Side-chain substitutions in a minibinder against a Ulp1 family isopeptidase

An asparagine, set in a helix among nonpolar and charged neighbours, lay at the heart of the site studied here. It belonged to the target, a Ulp1 family isopeptidase from Hyphomicrobiales, which was paired with a minibinder of 65 residues. All structures and effects described were computed rather than measured, and real binding may differ.

The target sequence, possibly a single domain of the protein, was: MEAAPAPAARARSGTYRGFPLVDLTAPTPSESRDDANSVRPFPSTSADAQIGALDPTASSHGRGLVLQDTEWLGDEHIDRDCRLQEQDLQRYHPNLAARTRFVNPLIVLNYLRSDHDGVVRTEFQRIVDDDNGNDAADFLFLPVINADPEDPNSLGNHWSLLFVDRSDRGRPVAYHYDSYGGLNNKDAEHLAGRLDLRLEPAGMARQRNGYDCGVFVVDGTRALVRQLEQGREPHLLNFSDLVANRQALQNRLRG

The starting binder was: MIPKQLLRMARSLTLDEIRFVFVVNAGVLKKAGASDEDFQELLDEYVAAVREYIRYKREQAEEKQ

Folding the sequences together gives this model.
Amino acid sequence: MEAAPAPAARARSGTYRGFPLVDLTAPTPSESRDDANSVRPFPSTSADAQIGALDPTASSHGRGLVLQDTEWLGDEHIDRDCRLQEQDLQRYHPNLAARTRFVNPLIVLNYLRSDHDGVVRTEFQRIVDDDNGNDAADFLFLPVINADPEDPNSLGNHWSLLFVDRSDRGRPVAYHYDSYGGLNNKDAEHLAGRLDLRLEPAGMARQRNGYDCGVFVVDGTRALVRQLEQGREPHLLNFSDLVANRQALQNRLRG
Amino acid sequence: MIPKQLLRMARSLTLDEIRFVFVVNAGVLKKAGASDEDFQELLDEYVAAVREYIRYKREQAEEKQ
């Protein structure tokens, strides 16, 4: 536990999650958050599905996020759209929202990286609990990246989706949706094993290019959420009507 | 060099999640036989992420409507 929370003498005061309002008491822009005043495009990298190869200030941007026409989605694009979905679900279907979790892709990656099942299970239980410590989550959406968990420099190159239905706590199940023929099946099997879930393969529309796998993840998530909103049983959820729409995503990310 | 994941995520994660990512990545570095410099970089990233989290929560409390 050498990484204790940073009240230590070496830690500087003043961190935050959001961009500041236009507030005259805001700190001098010598810290990463002053990048709210400078728009830096999300860097185009050789593996946009990569984890962690990003300008720290881009992830703290509370406003628009640009996604280029053939850019691979990074975890920030997926997380940002999942936050939008969560906000909409909270607004229009608060009971379902309370039972649903959109898990940050980097947390999912770290479930796979950990050597300690107990650490993973503790963190998973924290996510499924509500603020009162009650186990509330029936449904979880876990974006899966194929980064090698044993290589700290591995960034991966393909996104897929693991949907968890644990509405029956005695019989939890996960469904793996992969728009590239099951390329991430081993990663999904490993993840399901770490989380003590029975894994079911499931069908998903097939991507026709090398860069839209993340779009299928976010649009697949939206399609599943819509079906849950309609009261459809989890084992009947399907992607018969899924059309991956990069332009719609680009528009949502811009704001 | 370990990518700077924690600072980038400070606005989207809880403090417990930031700590979880740090602990896991410290374990990965240990298993890989990483240098003291690599551990120091991870620790610096963790400190920066916690600072950003605290700053963001303060701002959210001030914006409460």

In the starting model, the binder's second helix lay across that asparagine, Asn110, and the target surface from Ile107 to Arg126, while its first helix reached target Asp75, Glu76 and Leu106. Each variant was compared with the running best, initially the starting binder, and only improvements were carried forward.

The first variant had alanine in place of binder Phe20, whose ring rested against target Ile107, Asn110, Tyr111, Val119 and Glu123. Once this substitution was made, the predicted interaction was severely undermined. The binder could no longer be placed reliably on the target. A methyl group probably left too much of this largely nonpolar patch uncovered.

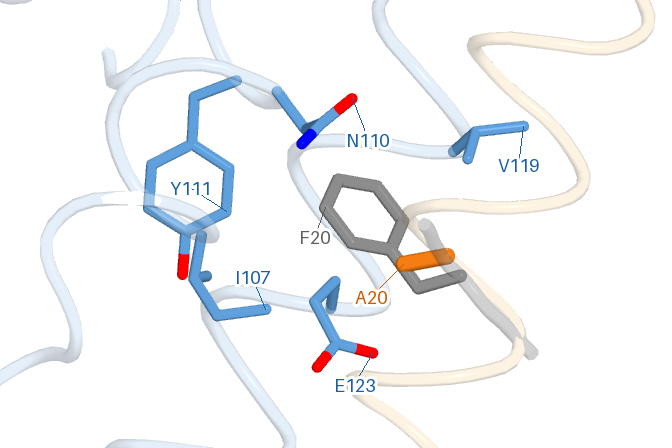
Alanine (orange) in place of binder Phe20 (gray), with target Ile107, Asn110, Tyr111, Val119 and Glu123 in blue. In every panel, a dashed line is a polar contact in that particular model; the text follows the consensus of the predictions, so the two can differ.

Tryptophan was tried in place of binder Leu13, a loop residue lying against target Asn104 and Ile107. The change was neutral for predicted binding. In a different pose, the tryptophan kept both neighbours, added target Leu106 and formed a hydrogen bond to Asn104. The position apparently accepted a larger hydrophobic group without profiting from it.

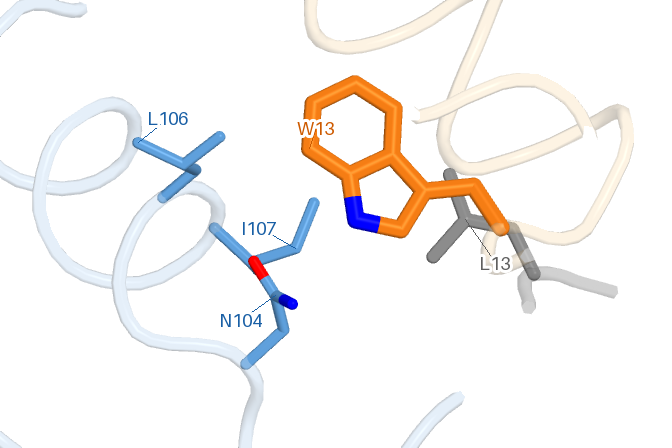
Tryptophan in place of binder Leu13, with target Asn104, Leu106 and Ile107.

In the binder's third helix, phenylalanine was put in place of Glu59, which had no persistent contact with the target. In this variant, the modelled interaction was preserved. The binder shifted, bringing the ring against target Pro56 and Thr57 and binder Tyr56 against target Ser59. These contacts lay outside the main site and seemed to add little.

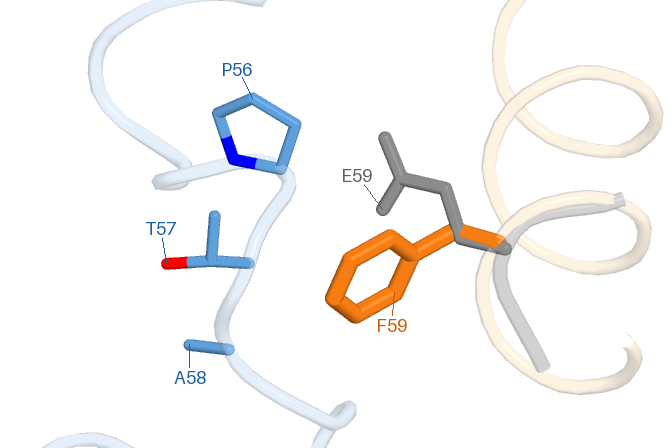
Phenylalanine in place of binder Glu59, with target Pro56, Thr57 and Ala58.

Another variant carried tyrosine in place of binder Ala10, a first-helix residue with no regular partner on the target. With this substitution, the predicted interaction remained much as in the running best. The tyrosine found no partner either, which may explain the result. The pose moved, and the salt bridge from binder Lys31 to target Asp115 was lost without evident net cost.

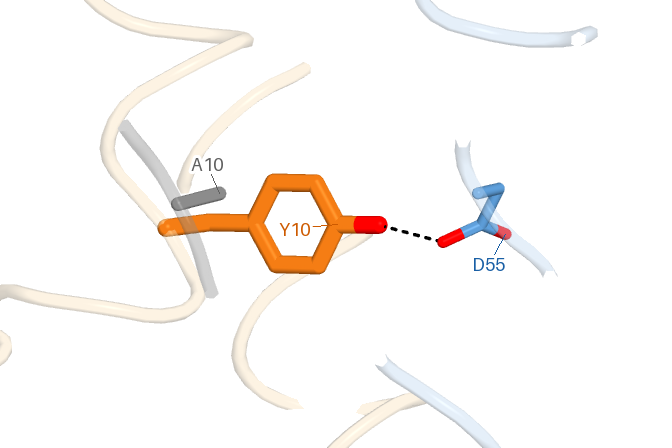
Tyrosine in place of binder Ala10, with target Asp55.

Alanine was introduced in place of binder Leu43, in the third helix and likewise without sustained target contact. The change had little effect on computed binding. Alanine did not engage the target, although a shift brought binder Arg11 and Tyr56 against target His61 and separated binder Arg19 from the similarly charged target Arg126. These seemingly favorable adjustments yielded no overall gain.

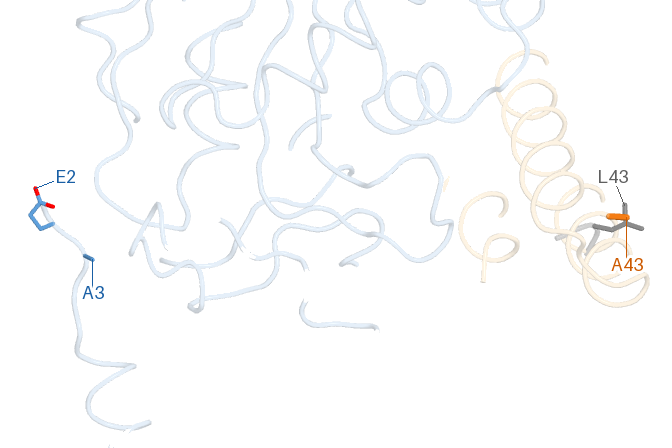
Alanine in place of binder Leu43, with target Glu2 and Ala3.

In the binder's second helix, glutamine was put in place of Glu17, which touched target Ile107 and lay near the negative charge of target Glu123. In this variant, the predicted interaction was strengthened. The pose shifted, and glutamine retained the Ile107 contact while forming a hydrogen bond to Glu123. An amide of similar size probably relieved the repulsion between carboxylates and supplied a donor instead. This variant became the running best.

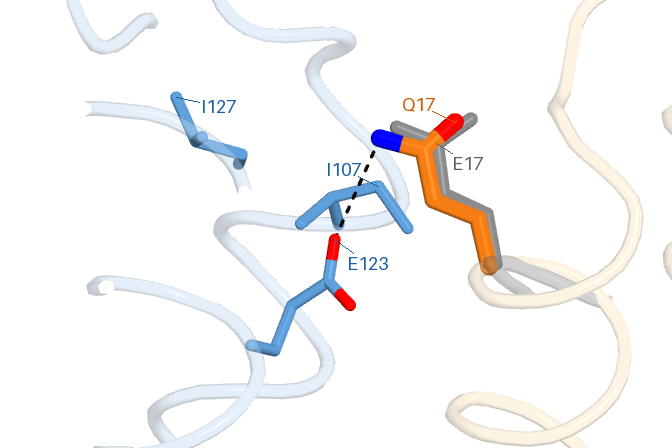
Glutamine in place of binder Glu17, with target Ile107, Glu123 and Ile127.

On that background, phenylalanine was tried in place of the adjacent binder Asp16, which lay against target Arg126 and formed a salt bridge with it. Once the substitution was made, the modelled interaction was greatly undermined, and no dependable pose emerged. Aromatic rings can stack on arginine, but here a ring apparently could not compensate for the lost charge pair, and its bulk may have added to the cost.

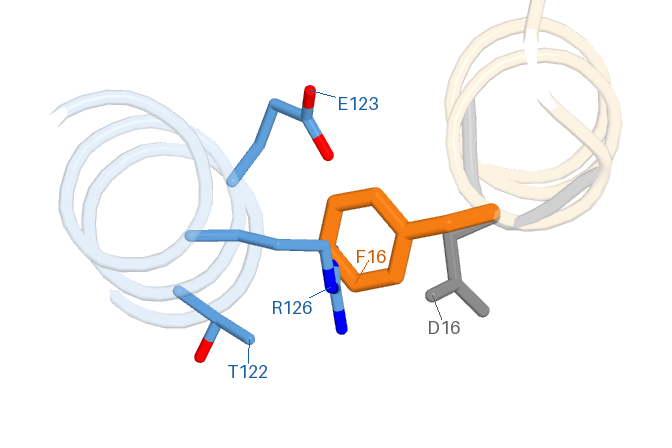
Phenylalanine in place of binder Asp16, laid onto the earlier pose, with target Thr122, Glu123 and Arg126.

Further along the second helix, leucine was put in place of binder Val24, which sat against target Asn110, Arg113 and Ser114. The change badly hurt predicted binding and left the binder's position uncertain. Since both residues are hydrophobic, shape was the likelier cause: the longer leucine may not have fitted where the helix closely approached the target.

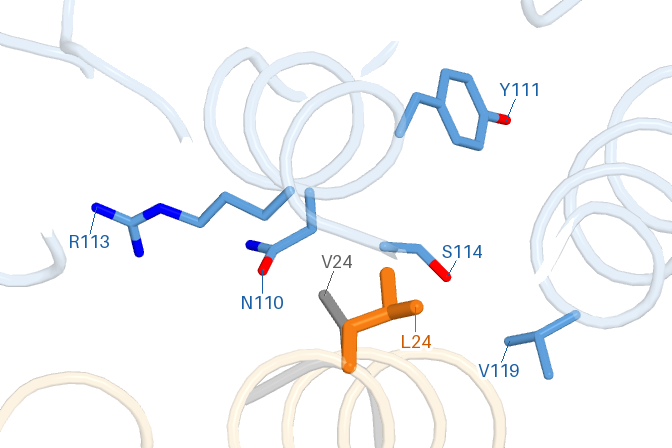
Leucine in place of binder Val24, laid onto the earlier pose, with target Asn110, Tyr111, Arg113, Ser114 and Val119.

The next variant had phenylalanine in place of binder Arg8, which formed salt bridges from the first helix to target Asp75 and Glu76. In this variant, the computed interaction was weakened. The binder shifted, and the ring made no lasting contact. This acidic patch presumably suited a flexible, positively charged side chain better than a nonpolar one.

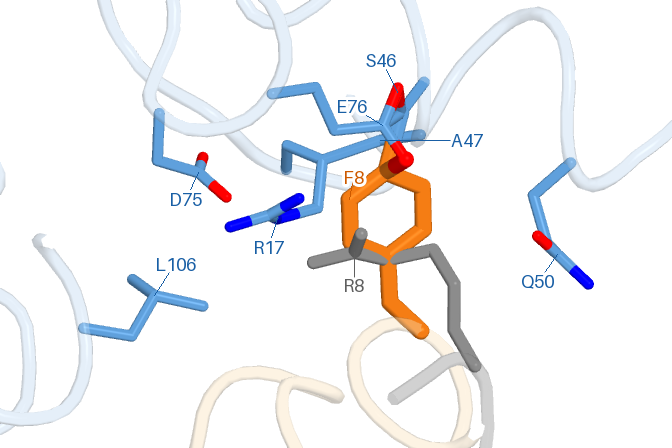
Phenylalanine in place of binder Arg8, with target residues including Asp75, Glu76 and Leu106.

Tyrosine was introduced in place of binder Gly33, a loop residue that did not consistently touch the target. With this substitution, the predicted interaction was sharply undermined. In the shifted pose, the tyrosine hydrogen-bonded to target Asn153 and binder Ser12 to target Asn104, while binder Ala32 and Tyr46 met target Pro152 and Leu21, respectively. However, the hydrogen bond from binder Gln17 to target Glu123 disappeared. That loss may have contributed, as may the removal of glycine's backbone freedom from the turn between helices.

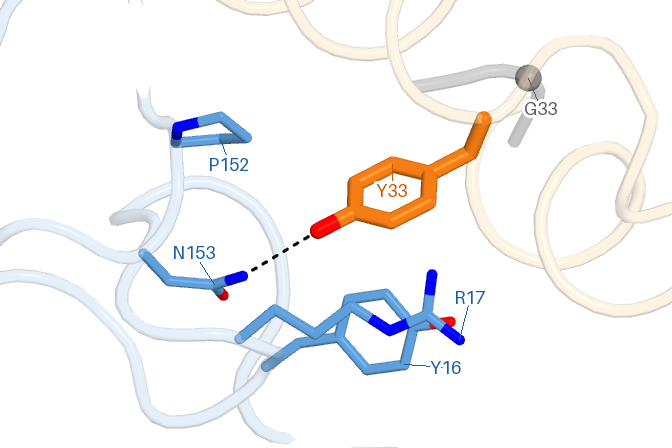
Tyrosine in place of binder Gly33, with target Tyr16, Arg17, Pro152 and Asn153.

In the binder's first helix, glutamine was put in place of Met9, which rested on target Leu106. The change helped predicted binding. With a shift in pose, glutamine still touched Leu106, but also lay against target Asp75 and hydrogen-bonded to both Asp75 and Asn104. Its amide probably satisfied polar groups that methionine could not, while preserving the nonpolar contact. This variant, carrying both Gln9 and Gln17, became the running best.

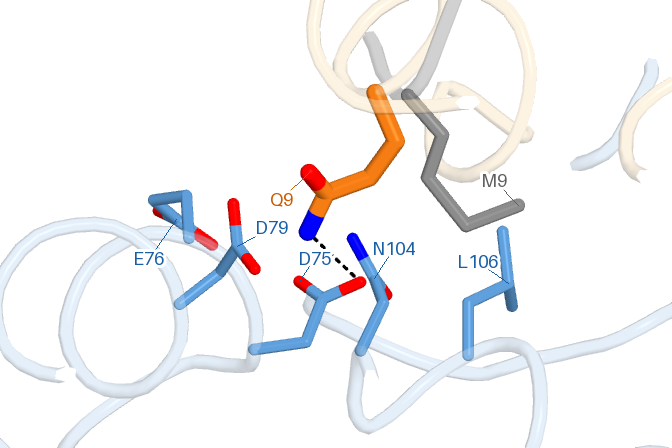
Glutamine in place of binder Met9, with target Asp75, Glu76, Asp79, Asn104 and Leu106.

Near the binder's amino terminus, tyrosine was tried in place of Pro3, which in the running best touched target Asp23 and Ala26. In this variant, the modelled interaction was weakened. The binder adopted a different pose, in which tyrosine had no stable partner. The bulky ring may have encouraged that rearrangement, but the contacts alone did not establish a cause.

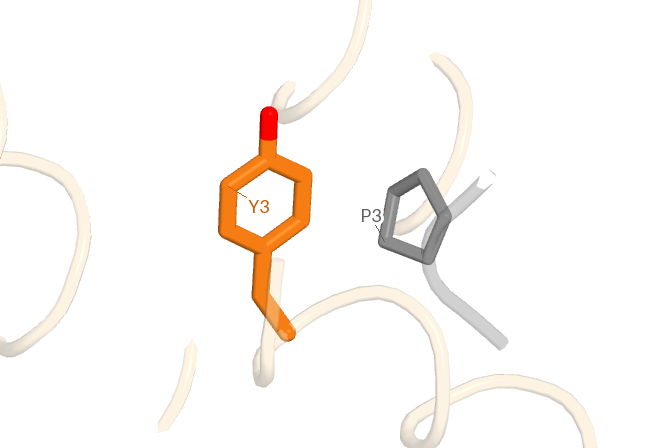
Tyrosine in place of binder Pro3, with no target residue near enough to be drawn.

Tryptophan was put in place of binder Glu45, a third-helix residue without a consistent target contact. Once this substitution was made, the computed interaction was heavily undermined. The tryptophan lay against target Phe19, and the binder sat differently. An exposed aromatic group may have drawn it toward a poorer arrangement, although the new contact did not itself explain the decline.

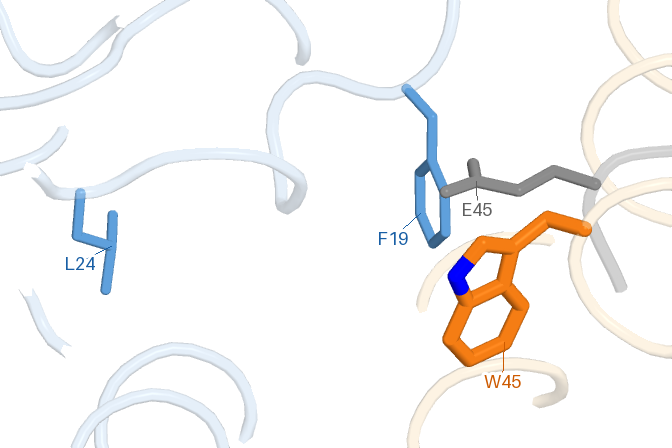
Tryptophan in place of binder Glu45, with target Phe19 and Leu24.

Leucine was then introduced in place of the neighbouring binder Asp44, which also lacked a regular target partner. The change was neutral for expected binding. The pose shifted and leucine touched target Gln50, a polar residue outside the main site that probably offered little hydrophobic burial.

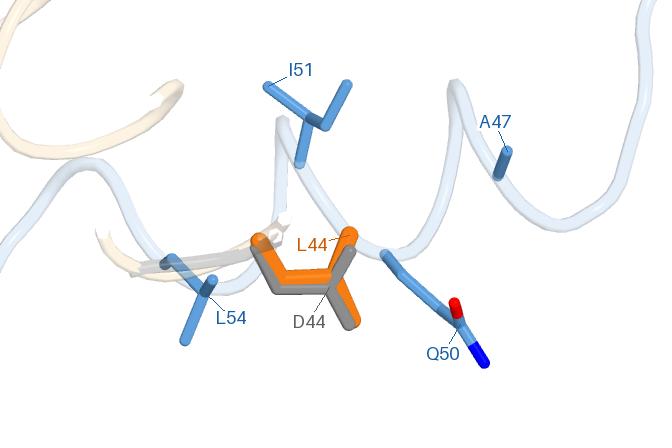
Leucine in place of binder Asp44, with target Ala47, Gln50, Ile51 and Leu54.

On the same helix, valine was tried in place of binder Glu41, which made no sustained contact with the target. In this variant, the predicted interaction was preserved. Despite some movement of the binder, valine also remained unengaged, suggesting that the position contributed little to recognition.

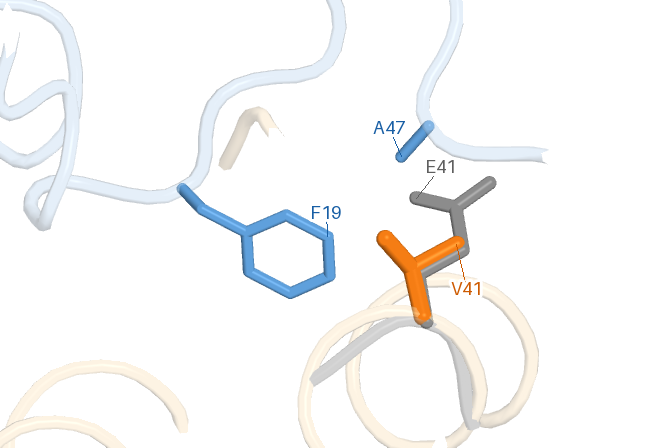
Valine in place of binder Glu41, with target Phe19 and Ala47.

Lysine was put in place of binder Pro3, the loop residue resting on target Asp23 and Ala26. With this substitution, the modelled interaction stayed about level with the running best. Lysine held no lasting contact. As the pose shifted, binder Met1 formed a backbone hydrogen bond with target Pro152, binder Ile2 met target Leu155, and binder Gln5 hydrogen-bonded to target Asp75, while binder Arg8 lost its packing against target Glu76. Both lysine and tyrosine thus gave up the proline's contacts, and the new ones may have compensated in the lysine variant.

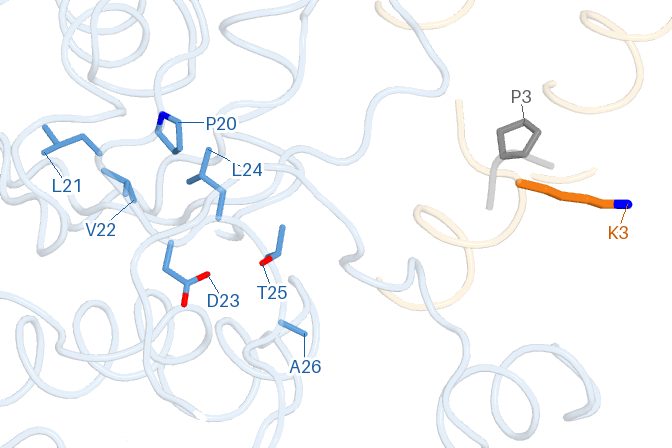
Lysine in place of binder Pro3, with the target segment from Pro20 to Ala26.

The best design overall carried glutamine in place of both Met9 and Glu17. It was predicted to bind far better than the starting binder, and its interface was modelled with confidence. Its sequence was: MIPKQLLRQARSLTLDQIRFVFVVNAGVLKKAGASDEDFQELLDEYVAAVREYIRYKREQAEEKQ

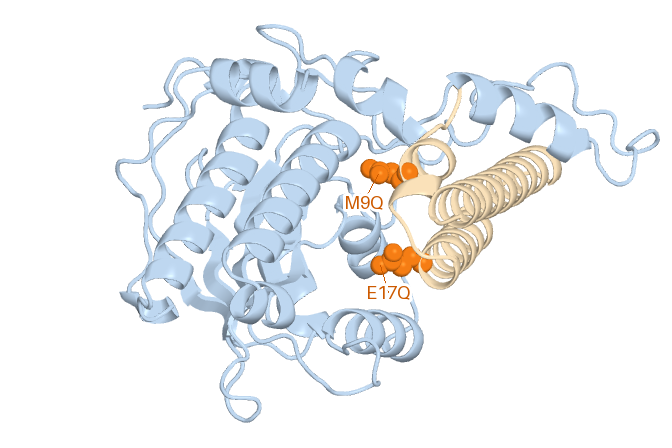
The final complex, with the target in pale blue, the binder in pale orange and the substituted Gln9 and Gln17 side chains as orange spheres.

Taken together, the predictions favored an interface carried by the binder's second helix. Its preferred side chains were a large aromatic at position 20 for the patch around target Ile107, Tyr111 and Val119, a compact valine at 24, an acid at 16 opposite target Arg126, and a neutral amide at 17 beside target Glu123. On the first helix, they favored arginine at position 8 near target Glu76 and glutamine at 9 bridging target Asp75 and Asn104, while loop position 13 accepted leucine or tryptophan. Binder Asn25 hydrogen-bonded to target Asn110 and Arg113, and binder Lys31 paired with target Asp115 and Glu150, although neither position was varied.

The predictions argued against a small residue at binder position 20, a longer one at 24, a negative charge at 17, and nonpolar rings at the salt-bridging positions 8 and 16. Outside the core, aromatic substitutions were neutral at positions 10 and 59 and unfavorable at 3, 33 and 45. The predicted gains came from matching the target's polar groups within the existing interface while keeping the packing already there.